The target is bacterial GTP cyclohydrolase 1: MSHDTFDENDWKRFLKHIGEDPNRPGLHETPARVQKAWRQWTAGYAQDPAEVLKVFEDGAEQYNELIVVRGIPVYSHCEHHLAPFFGKATIGYLPNGKIVGLSKLTRLVDCFARRLQVQERLTTQVAEALMTHLQPKAVGVVVSCRHMCMESRGIRTAGEETVTSAMLGELQPNLALRTEFLALARDK

The starting design is a 64-residue minibinder: GLSREERREFFREAYREAREYFEEMLEYLEENGADADDIAEEREMAAIWFAWMEMIFEAFERNQ

Backbone model:
């Protein structure tokens, strides 16, 4: 959908719909700010994971150990209620001739996170993109997020995080490798 | 489900954690080469996001 078909007047209509006055001083700039923000928060739909991962660092042909990157920021919006969820991702891979830089992994996560999402799908999409475009021997992805979406009838505890994982390639049959990756993902 | 007070406490805690998260994310970006204009833009986006979440929460409280 074009940006030109949903504009500030649509956001004003939304504010009226939920019972607000879009002309009150506290909301005067809100329609323009929210429109700009949602374009940025959904920018991932226009990004191609293949292009994000295109530049590889040669020199991995001699490195045969598991590479684990922790602390990758995750910030996304739940497709059910457009409510944020946020946390961190850990990506592990066993190289097969190619190594990717930290900035590329962060951009890959953003490519999928800057969409309306379900955490499980985000986790799988990152893992599958790495497998397809980096072609490592193995990929592991762990995403741990806090969700701001409140369930009116569900059990909810403060500070609770949802953890999702995807294991592809040699991590699937190799219990020792999978155990090593999960230990590193939990260990800060 | 949750009482009105339990939902308010949930939101307050989640909001505090989100504030800490965005400060950590901004530090991460700066340490990894983001320039001052990029950091300022991300800070502005975070501020709008918090205003968005407060507006949604107040609407839920008013309509329940």
């Amino acid at each position: 959908m074009s940006h030109d078909t949903f504009d500030e007047n649509d956001w004003k209509r939304f504010l009226k719909h939920i019972g607000e006055d879009p002309n009150r001083p506290g909301l005067h700039e809100t329609p323009a700010r929210v429109q700009k923000a949602w374009r940025q928060w959904t920018a991932g739909y226009a990004q191609d994971p293949a292009e994000v991962l295109k530049v590889f660092e040669d020199g991995a042909e001699q490195y045969n150990e598991l590479i684990v990157v922790r602390g990758i920021p995750v910030y996304s919006h739940c497709e059910h209620h457009l409510a944020p969820f946020f946390g961190k991702a850990t990506i592990g891979y066993l190289p097969n001739g190619k190594i990717v830089g930290l900035s590329k992994l962060t951009r890959l996560v953003d490519c999928f996170a800057r969409r309306l999402q379900v955490q499980e799908r985000l986790t799988t999409q990152v893992a599958e993109a790495l497998m397809t475009h980096l072609q490592p021997k193995a990929v592991g992805v762990v995403v741990s997020c806090r969700h701001m979406c409140m369930e009116s009838r569900g059990i909810r505890t403060a500070g609770e995080e949802t953890v999702t994982s995807a294991m592809l390639g040699e991590l699937q049959p190799n219990l020792a490798l999978r155990t090593e990756f999960l230990a590193l993902a939990r260990d800060k | 489900g949750l009482s009105r007070e339990e939902r308010r406490e949930f939101f307050r805690e989640a909001y505090r954690e989100a504030r800490e998260y965005f400060e950590e994310m901004l530090e991460y970006l700066e340490e990894n080469g983001a320039d001052a204009d990029d950091i300022a833009e991300e800070r502005e986006m975070a501020a709008i996001w918090f205003a968005w979440m407060e507006m949604i929460f107040e609407a839920f409280e008013r309509n329940q």

The binder lays two helices across the site. The first runs along the target's strands, near Pro73, Tyr75 and Phe86, and meets the loop bearing Met148. The second also reaches the target's helices, around Trp11, Ala37 and Trp41. Binder glutamates pair with target Lys36, Arg114 and Arg146.

Every structure here is predicted, and every outcome is computed from the modelled interface rather than measured. Each variant makes its swaps in the parent sequence, the best binder so far.

## Variant 1

The swap is methionine 45 to phenylalanine, and predicted affinity falls. On the binder's second helix, Met45 rests against target Ala37 and Gln40, whereas the phenylalanine cannot be placed reliably. A rigid ring may fit this helical surface less easily than a flexible chain. Methionine stays.

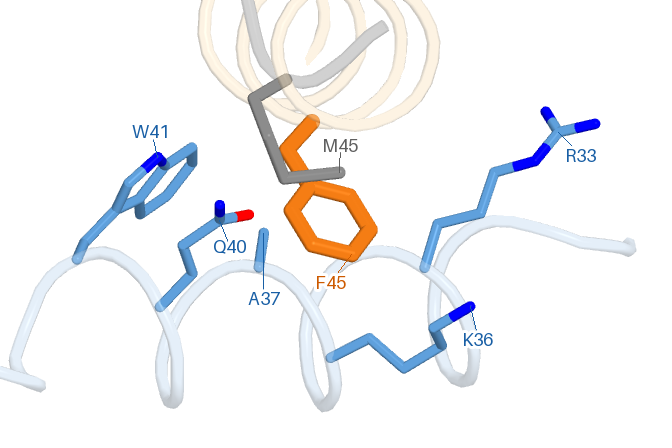
Methionine 45 (gray) to phenylalanine (orange), with target residues including Ala37 and Gln40 in blue. Only one of the repeated predictions is pictured each time, with dashes for its possible hydrogen bonds; only those that persist from model to model count as bonds in the text.

## Variant 2

Changing tyrosine 21 to phenylalanine, in the first helix, is predicted to be helpful. The tyrosine hydrogen-bonds to the backbone of target Val74 and touches Phe86 and Gly87. Phenylalanine gives up that bond but lies against all these residues, plus Pro73 and Tyr75. Losing the hydroxyl probably lets the ring settle onto this largely nonpolar patch. The swap is carried forward.

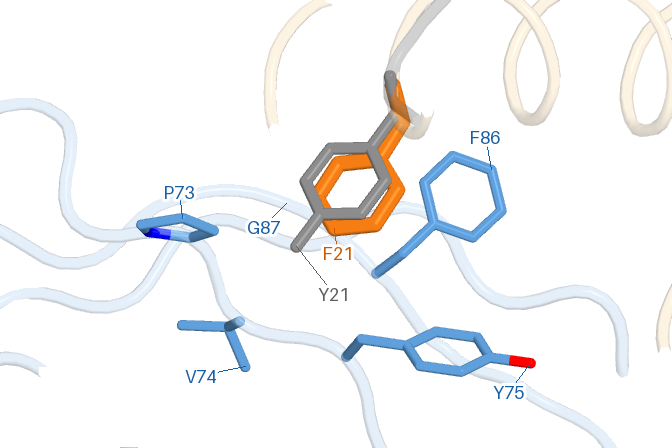
Tyrosine 21 to phenylalanine, beside target Pro73, Val74, Tyr75 and Phe86.

## Variant 3

With leucine 2 to phenylalanine, predicted affinity holds about level. This loop residue keeps its contact with target Met150 and adds Arg156, but extra contact near the binder's tip seems to matter little. The parent sequence is unchanged.

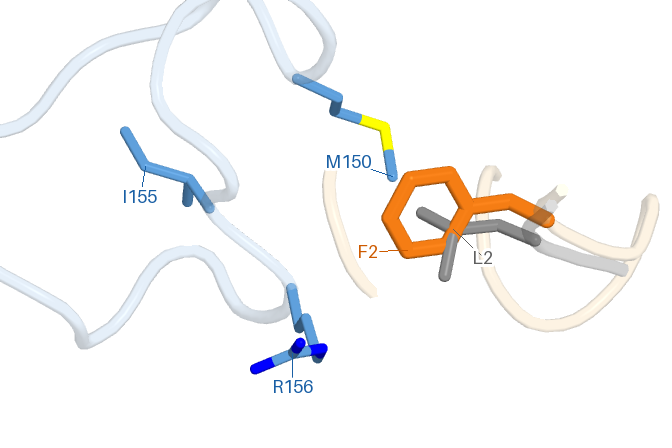
Leucine 2 to phenylalanine, near target Met150 and Arg156.

## Variant 4

Pairing leucine 2 to isoleucine with methionine 53 to leucine underperforms in silico. Residue 2 moves from target Met150 to Ile155, while residue 53, in the second helix, keeps target Pro84 and adds Met148. Binder Tyr28 loses target Ile72. Neither swap can be blamed alone, and both are dropped.

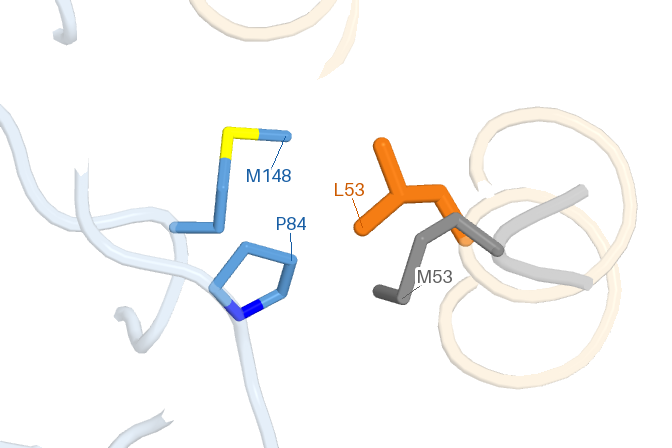
Methionine 53 to leucine, with target Pro84 and Met148.

## Variant 5

The swaps are phenylalanine 10 to arginine and asparagine 32 to glutamine, and predicted affinity rises. They lie toward opposite ends of the first helix. Residue 10 leaves target Arg146, Met148 and Met150 for Ile155 and Thr157. Residue 32 still touches target Leu102 and, being longer, now hydrogen-bonds to the backbone of Ser103. Either change could account for the gain, and both enter the parent sequence.

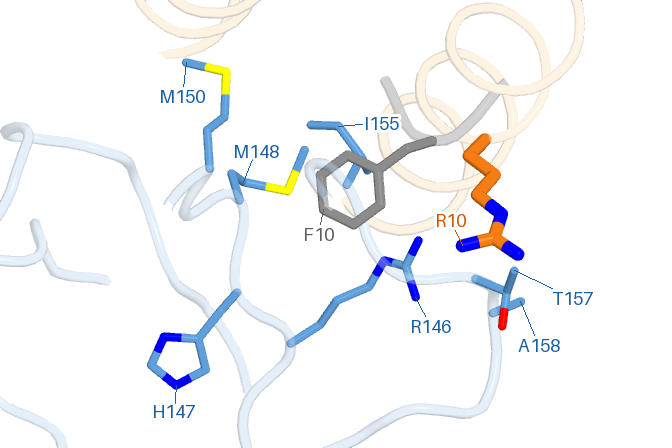
Phenylalanine 10 to arginine, among target Met148, Met150, Ile155 and Thr157.

## Variant 6

Together, glutamate 13 to threonine and glutamine 32 to threonine are predicted to be harmful. Residue 13 has no lasting target contact in either form. The shorter residue 32 keeps target Leu102 but loses the bond to Ser103. That loss may matter, as may threonine's poor fit to helices at either position. Neither is kept.

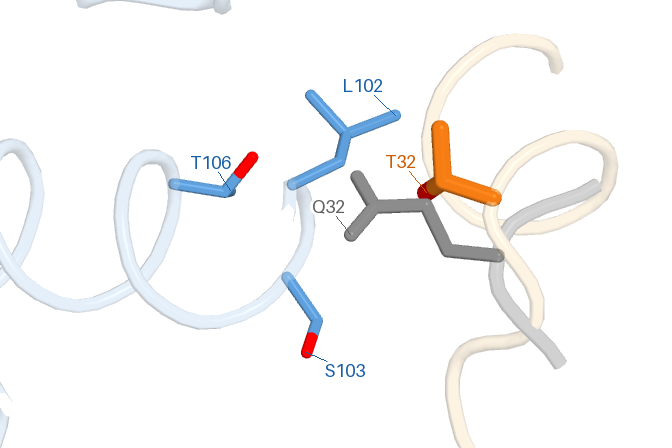
Glutamine 32 to threonine, beside target Leu102, Ser103 and Thr106.

## Variant 7

Swapping phenylalanine 57 to valine makes predicted affinity fall. The ring, late in the second helix, reaches target Ile155, while valine finds no consistent partner. Binder Trp49 also loses its hydrogen bond to target His77, and binder Trp52 its contact with target Pro84, so the ring may help seat the helix. It is retained.

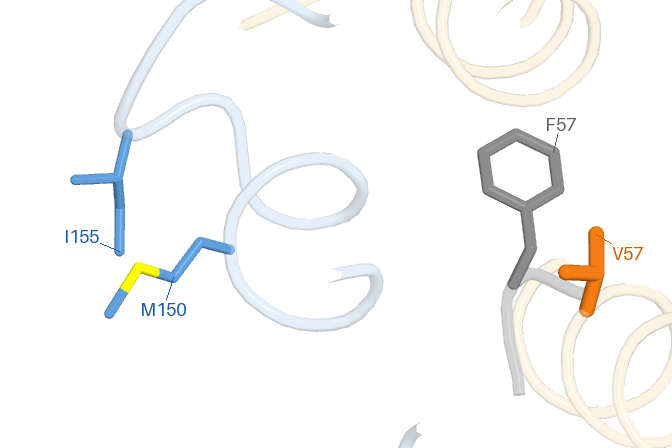
Phenylalanine 57 to valine, near target Met150 and Ile155.

## Variant 8

The swap is glutamate 42 to tryptophan, and predicted affinity falls sharply. From the second helix, the glutamate forms a salt bridge with target Arg114 and a hydrogen bond with Tyr75. Tryptophan only leans on Tyr75, and the bridge from binder Glu41 to target Lys36 disappears too. Bulk apparently cannot replace charge here, and glutamate stays.

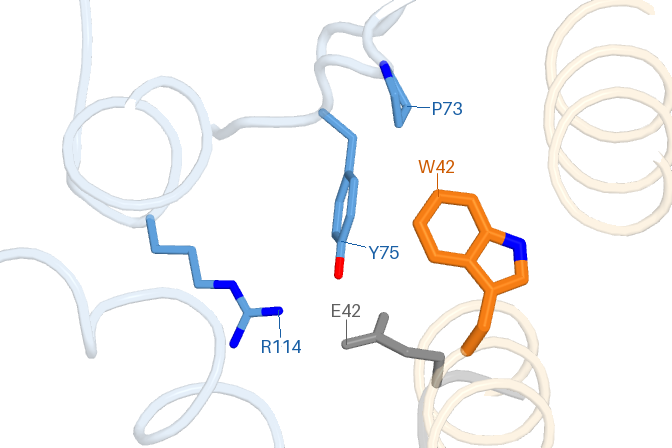
Glutamate 42 to tryptophan, with target Tyr75 and Arg114.

## Variant 9

A variant combining glutamate 41 to valine and isoleucine 56 to phenylalanine, both in the second helix, underperforms in silico. Valine forfeits the salt bridge to target Lys36 and only grazes Gln40. Phenylalanine sits against target His81 and Leu82, where isoleucine just brushes His81. The lost charge may outweigh the added packing, though the effects are not separated. Both are discarded.

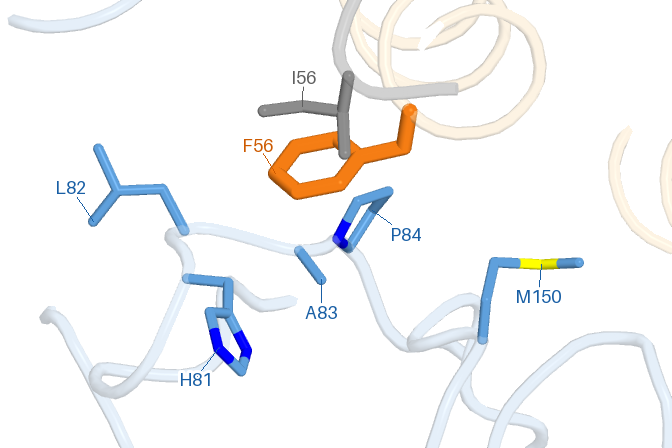
Isoleucine 56 to phenylalanine, beside target His81 and Leu82.

## Variant 10

Changing alanine 18 to valine is predicted to be very harmful. Both side chains touch target Phe86, but other first-helix contacts give way: binder Ala14 loses target Met148, binder Glu17 loses target Phe86, and binder Tyr28 loses its hydrogen bond to target Thr106. The branched side chain probably nudges the helix out of a close fit. Alanine remains.

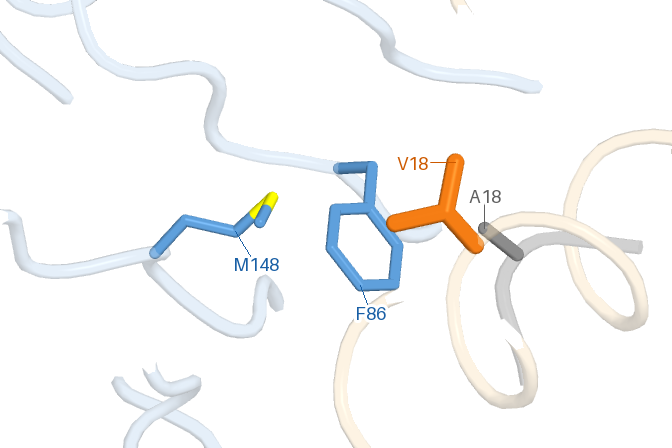
Alanine 18 to valine, with target Phe86 and Met148.

## Variant 11

With alanine 14 to leucine, predicted affinity rises. Alanine reaches only target Met148, whereas leucine also meets Phe86, Arg146 and Ala158. Just one helical turn from binder Ala18, there appears to be a hollow that a larger nonpolar group can fill. Leu14 joins the parent sequence.

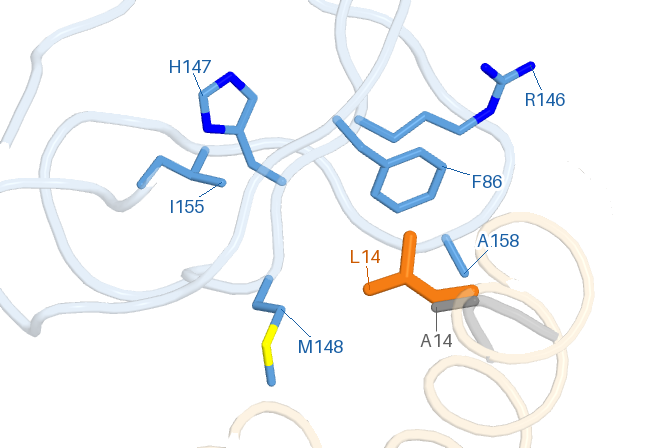
Alanine 14 to leucine, among target Phe86, Arg146, Met148 and Ala158.

## Variant 12

Methionine 45 to leucine plus tryptophan 49 to tyrosine is predicted to be harmless. Leucine keeps target Ala37 and Gln40 but loses Lys36. Midway along the second helix, tyrosine preserves the packing against target Trp41, Tyr75, His77 and Pro84, though not Phe86. It trades a hydrogen bond to His77 for bonds to the target backbone at Ser76 and Phe85, apparently an even exchange. The parent sequence stands.

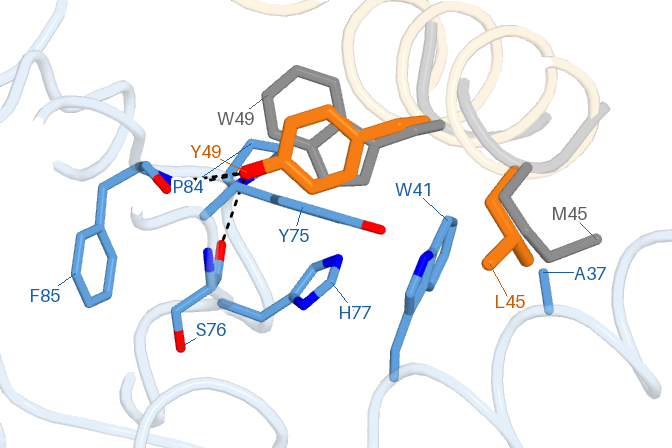
Tryptophan 49 to tyrosine and methionine 45 to leucine, near target Ala37, Trp41, Ser76 and Phe85.

## Variant 13

Swapping leucine 14 to glutamine gives a variant that underperforms in silico. Glutamine hydrogen-bonds to the backbone of target His147 but gives up leucine's packing, including that on Phe86 and Met148. This suggests the hollow rewards nonpolar contact more than length alone. Leucine is kept.

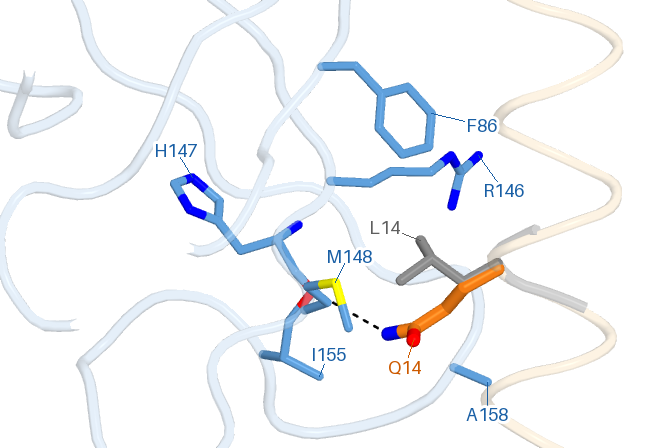
Leucine 14 to glutamine, beside target Phe86, His147 and Met148.

## Variant 14

After aspartate 38 to glutamate and methionine 45 to leucine, predicted affinity is essentially unchanged. Residue 38, in the second helix, makes no persistent target contact either way. Leucine again loses target Lys36, and binder Glu44 shifts its salt bridge from that lysine to target Arg33. Neither swap is adopted.

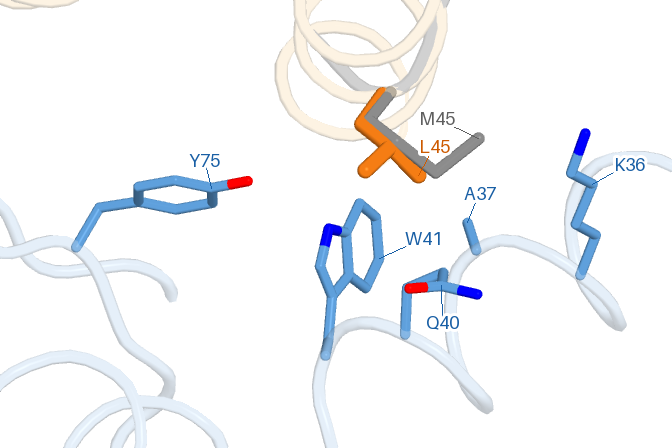
Methionine 45 to leucine, with target Lys36, Ala37 and Gln40.

## Variant 15

On its own, methionine 45 to leucine is predicted to be harmless. Contact with target Ala37 and Gln40 persists, so the lost packing on Lys36 seems dispensable. This surface appears to accept either aliphatic chain more readily than phenylalanine. With no gain, methionine stays.

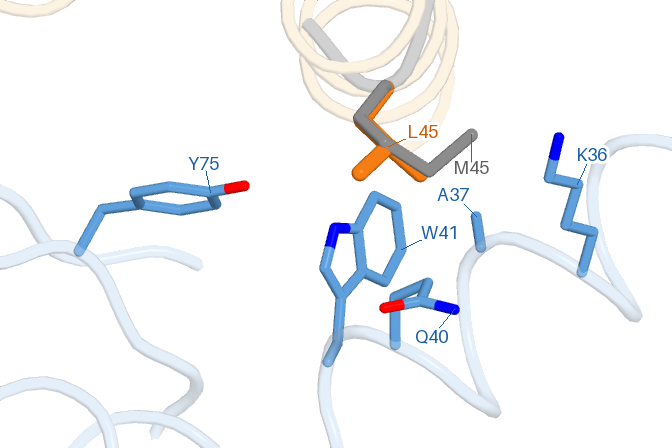
Methionine 45 to leucine, near target Ala37, Gln40 and Trp41.

## Variant 16

The swaps are phenylalanine 11 to isoleucine and leucine 14 to phenylalanine, and predicted affinity falls. Residue 11, also in the first helix, still touches target Met148. The ring at 14 keeps target Phe86, Arg146 and Met148, exchanging Ala158 for His147 and Glu151. These contacts do not explain the decline or single out a swap. Both are dropped.

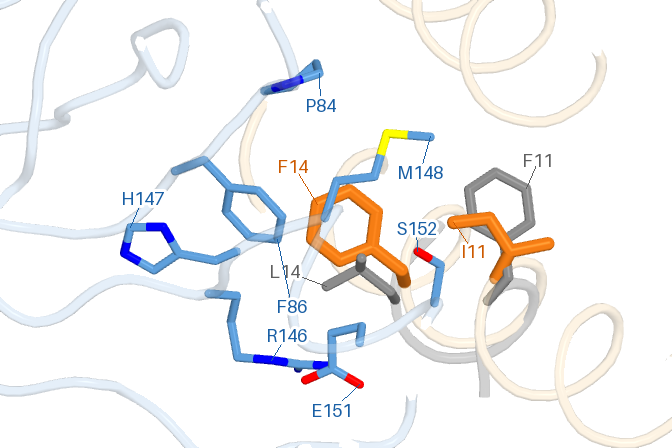
Leucine 14 to phenylalanine and phenylalanine 11 to isoleucine, around target Phe86, Arg146 and Met148.

## Variant 17

Changing methionine 25 to histidine, in the first helix, is predicted to be harmful. Both residues lie against target Pro73 and Tyr75. Binder Gln32 loses a hydrogen bond to target Thr106, while binder Glu42 gains one to target Tyr75. The contacts give no clear cause, though a polar ring may suit this patch less well. Methionine is retained.

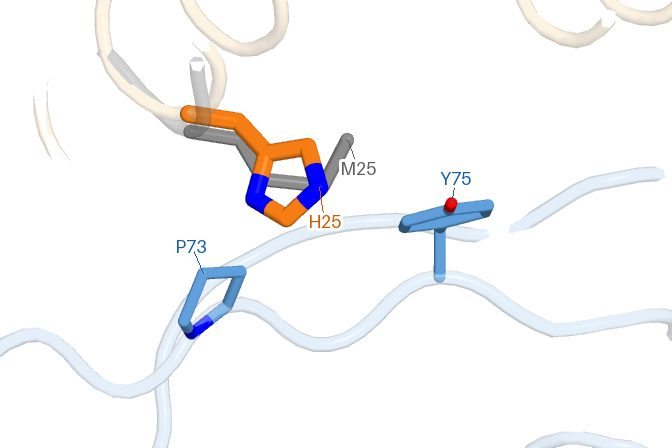
Methionine 25 to histidine, beside target Pro73 and Tyr75.

## The resulting design

The best design overall is: GLSREERRERFRELYREAREFFEEMLEYLEEQGADADDIAEEREMAAIWFAWMEMIFEAFERNQ

It carries phenylalanine 10 to arginine, alanine 14 to leucine, tyrosine 21 to phenylalanine and asparagine 32 to glutamine. It far outperforms the starting design in silico, and its interface is predicted with confidence.

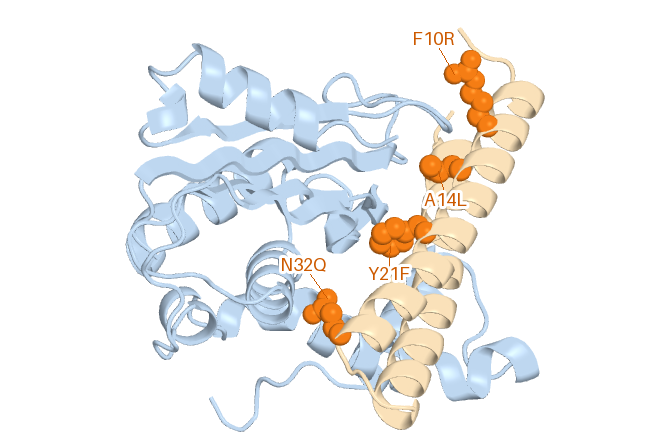
The final complex, with the target pale blue, the binder pale orange and the changed side chains as orange spheres.

## What the predictions favor

On the binder's first helix, the predictions favor nonpolar side chains sized to the surface: leucine at 14 by target Phe86 and Met148, a small alanine at 18, and phenylalanine at 21 and methionine at 25 over target Pro73 and Tyr75. Binder Arg10 and Gln32 are supported as a pair.

On the second helix, they favor glutamate at 42 facing target Arg114, and probably at 41 facing target Lys36. Position 45 takes methionine or leucine, 49 takes tryptophan or tyrosine (the latter tried only with leucine at 45), and 57 prefers phenylalanine to valine. Binder Trp52, never swapped, nestles among target Trp11, Phe14, Trp38 and Trp41.

The predictions argue against added bulk at 18 and loss of the charge at 42 above all, and also against phenylalanine at 45 and polar groups at 14, 21 or 25. At 14 and 21, a hydrogen bond to the target backbone appears to be worth less than well-fitted nonpolar packing.